# Mutating a nanobody against a T9SS C-terminal target domain

The starting design was a 117-residue nanobody modelled against a T9SS C-terminal target domain-containing protein from Flavobacteriaceae. Every structure and outcome here was computed, with nothing measured in an assay.

Target: MKQKYILYILFSLFISVSGIAQEKKNTSTKTDGIEGLQIFPNPVTNGRIYISTDQNSNSREVEIYDMLGKKVYEVTLYGNNKEINISNLNPGIYLIKVKENNTSATRKLVIK

Starting binder: EVQLVESGGGLVQPGGSLRLSCVGSGRSLEYFILGWYRQAPGQEPEFLARILFTGITQYADSVKGRFTISRDLAKSTVYLQMDYLKPEDTAVYYCNAYDITESENAWGQGTQVTVSS

Modelled complex:
Amino acid sequence: MKQKYILYILFSLFISVSGIAQEKKNTSTKTDGIEGLQIFPNPVTNGRIYISTDQNSNSREVEIYDMLGKKVYEVTLYGNNKEINISNLNPGIYLIKVKENNTSATRKLVIK
Amino acid sequence: EVQLVESGGGLVQPGGSLRLSCVGSGRSLEYFILGWYRQAPGQEPEFLARILFTGITQYADSVKGRFTISRDLAKSTVYLQMDYLKPEDTAVYYCNAYDITESENAWGQGTQVTVSS
Repeated sequence: MKQKYILYILFSLFISVSGIAQEKKNTSTKTDGIEGLQIFPNPVTNGRIYISTDQNSNSREVEIYDMLGKKVYEVTLYGNNKEINISNLNPGIYLIKVKENNTSATRKLVIK
Repeated sequence: EVQLVESGGGLVQPGGSLRLSCVGSGRSLEYFILGWYRQAPGQEPEFLARILFTGITQYADSVKGRFTISRDLAKSTVYLQMDYLKPEDTAVYYCNAYDITESENAWGQGTQVTVSS
């Protein structure tokens, strides 16, 4: 009886992550990188960073995560908009993820 | 997708030590939060230790001072050194890797640790 509940808990965790995220990721986002991706300046000191790529895209999604895994910033950039304002984020080490044309890339971001 | 395989479990006497290993494959573990959990029969799963992508470690109070998490990114491996083992440490031990930017967990199949005379 108790082992059955343990299996449900572990099974639920595995199924939730694998079924939802993997299927969506496999059909909508590839993780093999973005050609010509530049994220600068890094380290950033004035709260403004610029994101450029080689591809002509209608939109570009940007997400920033703290070291505990919490998403602390999210924006979609349209057209030729390359600038994001992150002056509200505290100094520290972050991960920044850029999604464009069903591909994505992640970089370490240092905010000073 | 990351696949995790634990090893190093077994039978050990009270006061003894074990070192668990968890080898990841498929992707680099560089931007993951890596951790160890355990579950004894009939008990809720228990967090033990984690290591953040920056290298900072965190421990549950129940194992602080006895257990040490570490990693070797070049070998795609995370370790749990367990010292001064007690019968209440008997459980199946699971490795976890949390992909921060995909918000996805990977779990190993578990390795049994039994602490008994």

Numbering runs sequentially along each chain, without an antibody scheme. The binder's three loops, CDR1 to CDR3, gathered around a largely hydrophobic target patch: Tyr65, Ile93, Tyr94, Leu95 and Thr106 on strands, and Met67, Leu68 and Gly69 on a loop.

## The hydrophobic patch and its edges

The first design put threonine in place of Ile56, which lay against the target's Met67 from CDR2, and aspartate in place of Glu102, the CDR3 salt-bridge partner of target Lys97. With both in the sequence, predicted affinity was far lower. No reliable pose emerged. Weaker hydrophobic packing or the acid's shorter reach could have been responsible.

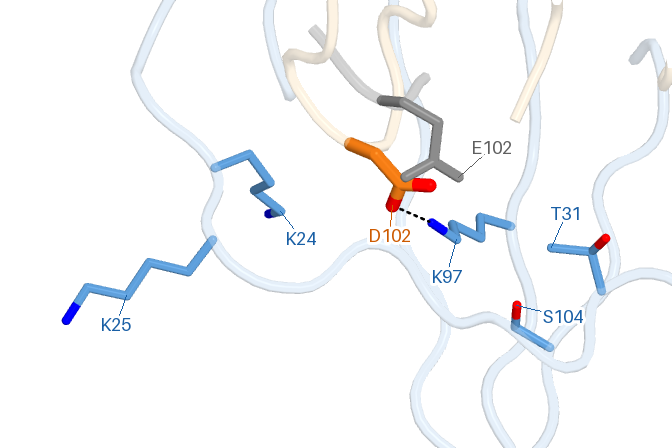
Aspartate in place of Glu102 near target Lys97 and Ser104, with the old side chain gray, the new one orange and target residues blue. Here and below, any dashes link polar atoms that lie close in one sampled model; the text counts only contacts that most of the models share.

The template, meaning the best design so far, remained the starting one. It next received methionine in place of Ile33, a CDR1 residue resting on target Leu68. Predicted binding moved downward, and the pose became uncertain. A flexible chain may have fitted this spot less well than a compact, branched one.

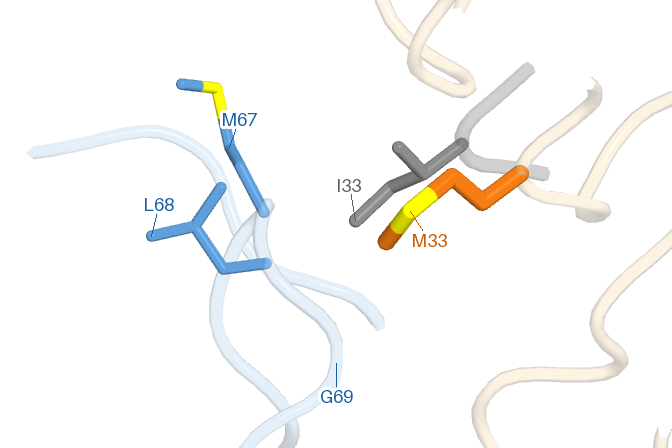
Methionine in place of Ile33, beside target Met67, Leu68 and Gly69.

In CDR3, Thr101 touched the target's Tyr65, Leu95 and Lys97, making backbone hydrogen bonds with the tyrosine and lysine. Lysine in its place, with alanine in place of the salt-bridging Glu102, left the modelled hold far looser. The binder had no dependable placement. Removing an acid and adding a positive charge near target Lys97 plausibly turned attraction into repulsion.

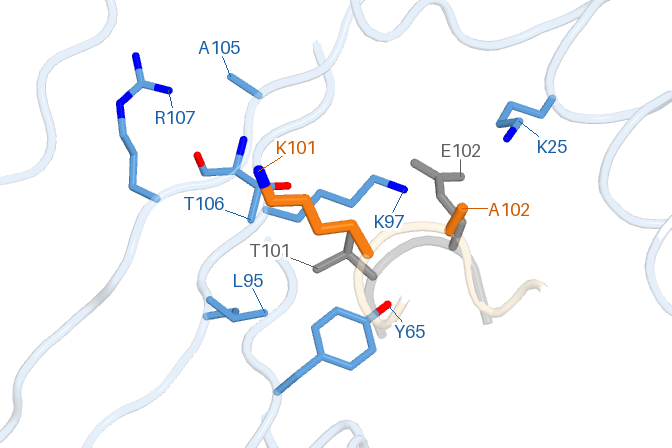
Lysine in place of Thr101 and alanine in place of Glu102, overlaid on the template's pose near target Tyr65 and Lys97.

Ile100 lay against the target's Tyr65, Gly69 and Leu95. Carrying valine in place of Ile100 and leucine in place of Thr101, the binder was predicted to be far weaker than the template. Its contacts were unresolved, but valine may have left a gap, or leucine may have crowded the strands.

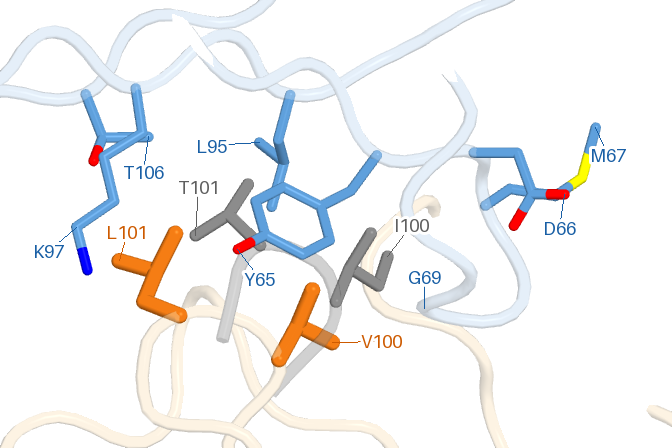
Valine in place of Ile100 and leucine in place of Thr101, near target Tyr65, Gly69 and Leu95.

Arg27 in CDR1 had no lasting contact with the target. Once glutamine stood in its place, expected affinity was about the same. The pose shifted and glutamine grazed target Lys30, apparently too lightly to matter. The template kept arginine.

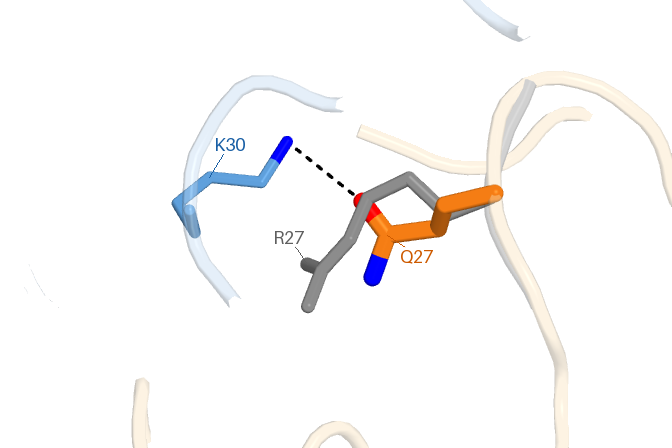
Glutamine in place of Arg27 near target Lys30, with the template overlaid on the new pose.

Another design combined glutamine in place of Thr101, over the strands, with tyrosine in place of Asn105, a CDR3 residue touching target Val17. Computed binding went sharply downward. No trustworthy pose remained, and either larger side chain might have been hard to accommodate.

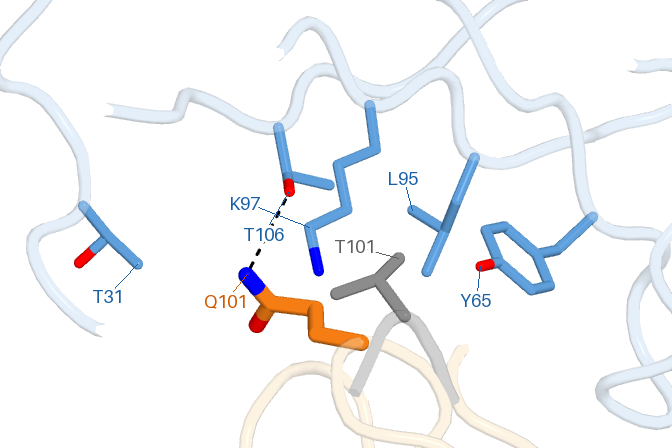
Glutamine in place of Thr101, near target Tyr65, Leu95 and Lys97.

Phe53 in CDR2 nestled among the target's Met67, Ile93, Tyr94 and Leu95. Histidine in its place, with proline in place of the unengaged Arg27, left the predicted grip far looser. The pose was uncertain. The more polar ring probably suited this oily surface poorly, although proline could also have distorted CDR1.

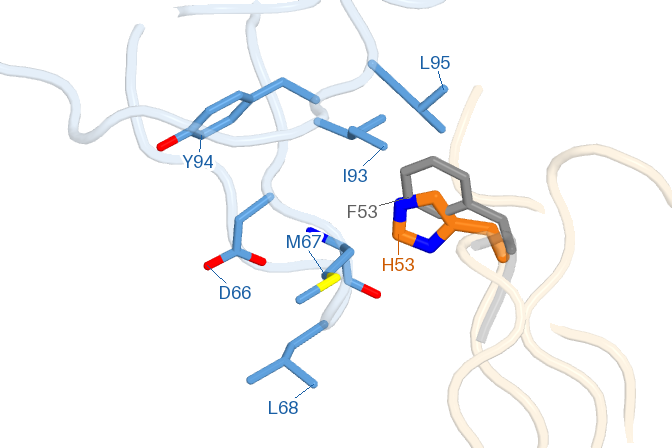
Histidine in place of Phe53, overlaid on the template's pose near target Met67, Ile93 and Leu95.

Methionine in place of Ile100 and aspartate in place of Thr101 changed neighbours that shared target Tyr65 and Leu95. With this pair, the binder was expected to be much weaker. It found no convincing pose, perhaps because isoleucine's shape was lost or because burying a charge beside leucine is costly.

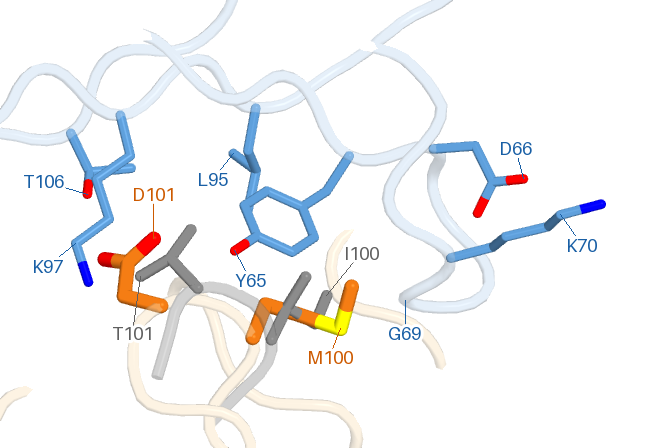
Methionine in place of Ile100 and aspartate in place of Thr101, overlaid on the template's pose near target Tyr65 and Leu95.

Valine then went in place of both Ile33 and Asn105, which touched target Leu68 and Val17 respectively. Predicted affinity was far lower, and new contacts could not be assigned. Shortening residue 33 may have loosened its packing, but the two effects were not separated.

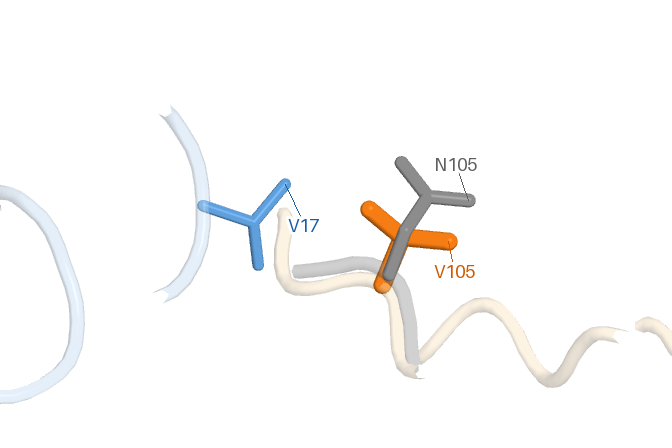
Valine in place of Asn105, overlaid on the template's pose beside target Val17.

Next came glycine in place of Phe53, on the hydrophobic patch, and proline in place of Gln58, which brushed target Leu68 from CDR2. Modelled binding fell steeply, leaving no clear pose. Glycine removed the aromatic ring altogether, and either mutation could have disturbed the backbone.

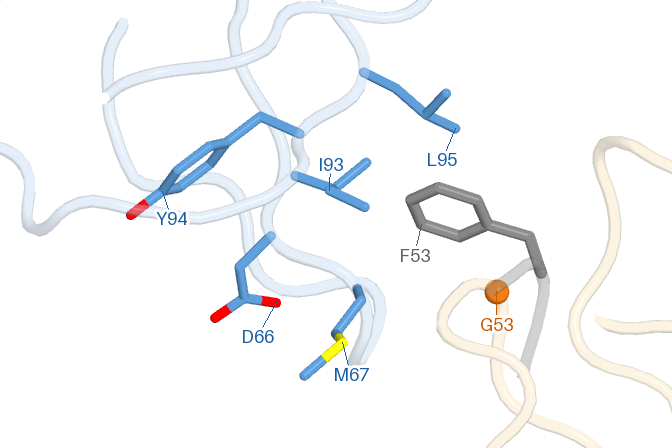
Glycine in place of Phe53, overlaid on the template's pose near target Met67, Ile93 and Tyr94.

Isoleucine in place of Thr101, against target Tyr65, Leu95 and Lys97, was tried alone. It left the computed hold far looser, with no reliable placement. Both residues branch near the backbone, so added bulk or the lost hydroxyl seemed the likely cause.

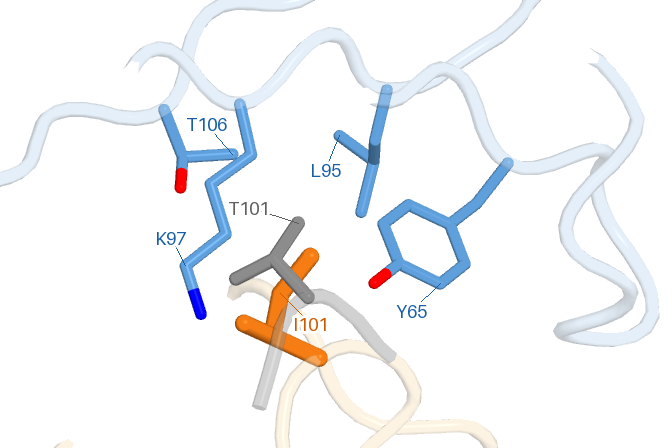
Isoleucine in place of Thr101, among target Tyr65, Leu95, Lys97 and Thr106.

## The target's Met67 loop and neighbouring strands

In CDR2, Thr54 touched target Met67 and Ile93, while Ile56 also leaned on that methionine. Carrying valine in place of Thr54 and glycine in place of Ile56, the binder was predicted to be weaker. Its pose was unresolved. As in the first design, reduced cover over target Met67 may have contributed.

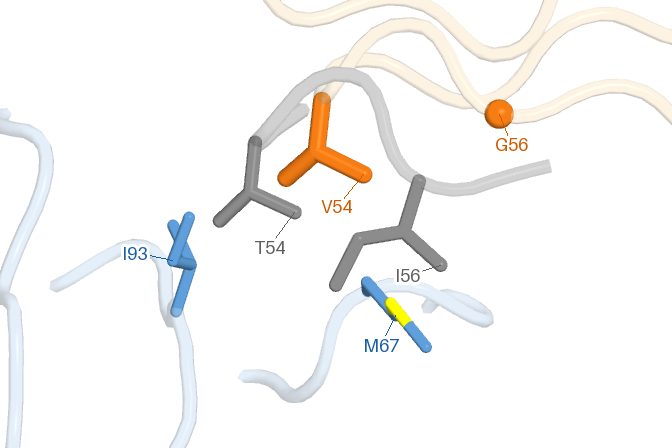
Valine in place of Thr54 and glycine in place of Ile56, beside target Met67 and Ile93.

The next design put proline in place of Thr101, whose backbone bonded to target Tyr65 and Lys97. Once it was in the sequence, predicted affinity was far higher, and this design became the template. In a shifted pose, proline rested on target Leu95 and Thr106 and kept the backbone hydrogen bond to Lys97, giving up the one to Tyr65. Its compact ring may have stiffened CDR3 in a fitting shape. Threonine's hydroxyl was evidently dispensable, suggesting that size or shape had counted against isoleucine.

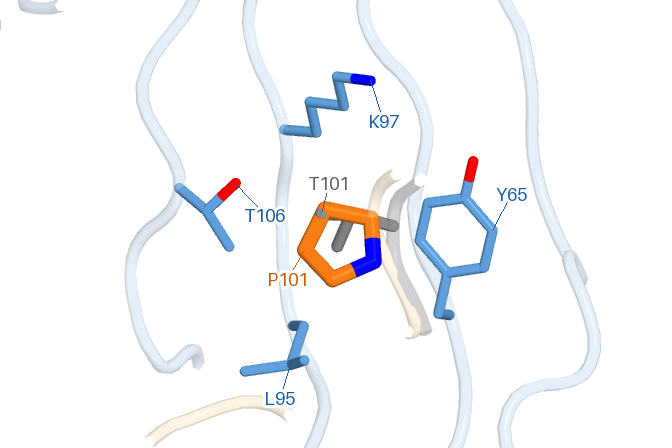
Proline in place of Thr101, among target Tyr65, Leu95, Lys97 and Thr106.

Leu52 in CDR2 lay across target Met67 and Leu68. Isoleucine went in its place, along with methionine in place of Phe53, which reached from that loop to the strands. Predicted binding went far downward from the new template. No credible pose emerged, and either altered branching or the loss of a flat ring could have spoiled the fit.

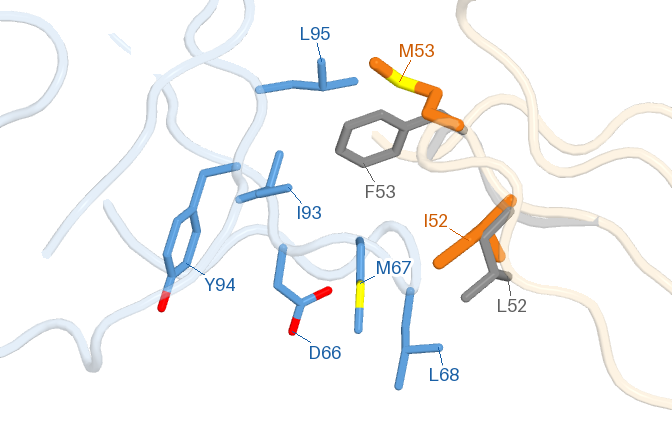
Isoleucine in place of Leu52 and methionine in place of Phe53, overlaid on the template's pose near target Met67, Leu68 and Ile93.

Proline in place of Leu52, on the same target loop, left the modelled hold far looser. The binder shifted, and proline reached target Met67 but not Leu68. This position probably needed a side chain long enough to span both, though backbone strain was also possible.

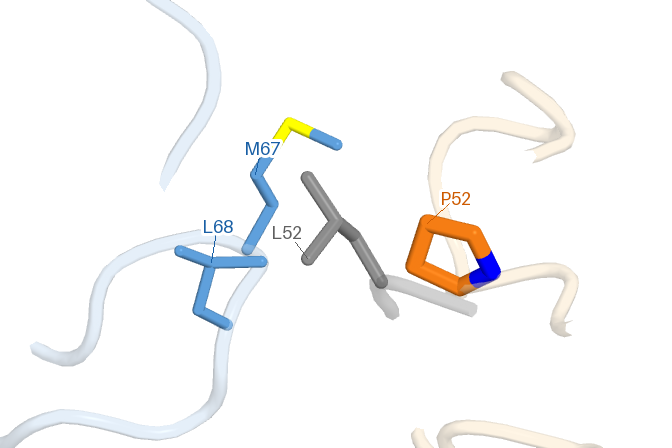
Proline in place of Leu52, beside target Met67 and Leu68.

## CDR1 and the surrounding loops

Tyr31 in CDR1 sat against target Leu95 and Thr106. Carrying phenylalanine in place of both Tyr31 and the loop-contacting Leu52, the binder was predicted to be stronger, and both mutations joined Pro101 in the template. The pose shifted: Phe31 kept tyrosine's contacts and added target Lys108, while Phe52 spanned target Met67 and Leu68. Fuller nonpolar packing may have helped, but neither mutation was tested alone.

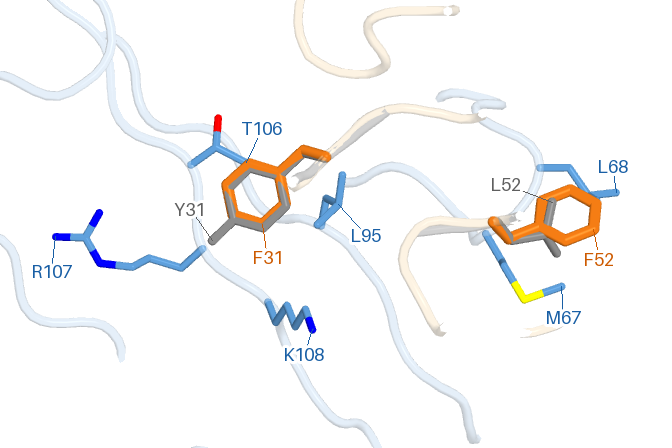
Phenylalanine in place of Tyr31 and Leu52 near target Met67, Leu68, Leu95 and Lys108, with the earlier binder overlaid on the new pose.

Serine in place of Phe32 in CDR1 and arginine in place of Asn105 changed residues with no steady target contact in this template. With both present, expected affinity was higher, and both were kept. Neither new residue engaged the target consistently. The pose moved, Phe31 and Phe53 lost touch with target Lys108, and Pro101 lost packing against target Lys97 while retaining its hydrogen bond. These contacts did not explain the gain.

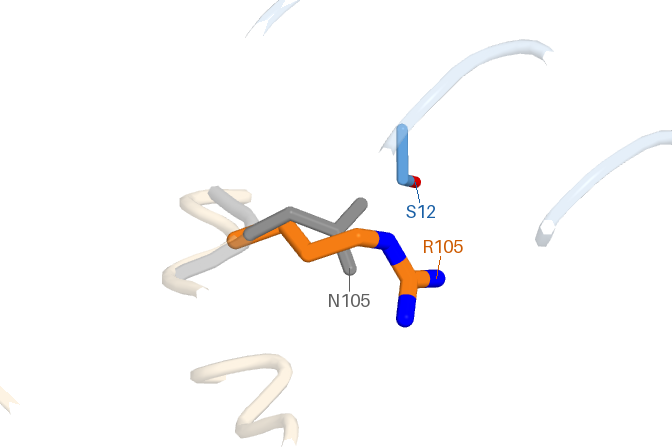
Arginine in place of Asn105 with target Ser12, and the earlier binder overlaid on the new pose.

## The whole interface

That design was the best overall, with predicted binding far stronger than at the start. It carried the new residues Phe31, Ser32, Phe52, Pro101 and Arg105.

Final binder: EVQLVESGGGLVQPGGSLRLSCVGSGRSLEFSILGWYRQAPGQEPEFLARIFFTGITQYADSVKGRFTISRDLAKSTVYLQMDYLKPEDTAVYYCNAYDIPESERAWGQGTQVTVSS

Its interface was confidently modelled and also included framework Pro45 against the target's helical Leu10 and Leu13.

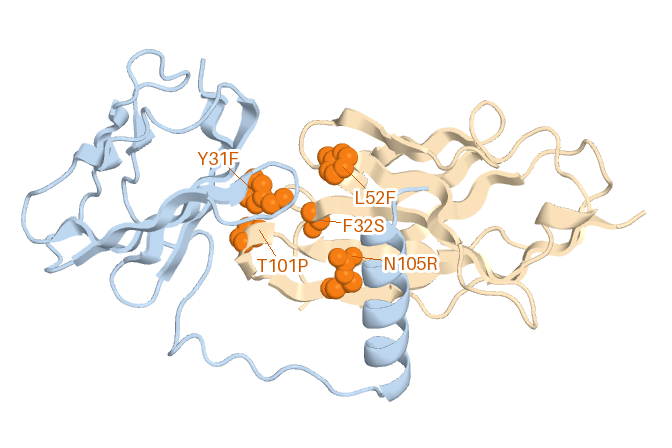
The final complex, with the target pale blue, the binder pale orange and side chains that differ from the start as orange spheres.

The predictions favored close hydrophobic cover of the target's Met67 and Leu68 by binder Ile33, Phe52 and Ile56, with Phe53 and Thr54 extending onto the strand at target Ile93. Around target Leu95, they favored aromatic Phe31, branched Ile100 and compact, rigid Pro101, the only mutation shown to help alone. Binder Glu102 supplied an acidic partner for target Lys97.

They disfavored methionine at binder position 33, proline at 52 and isoleucine at 101. Other bulky or charged residues at 101, and replacements for Phe53, Ile56, Ile100 or Glu102, also looked best avoided, although that evidence came only from paired mutations.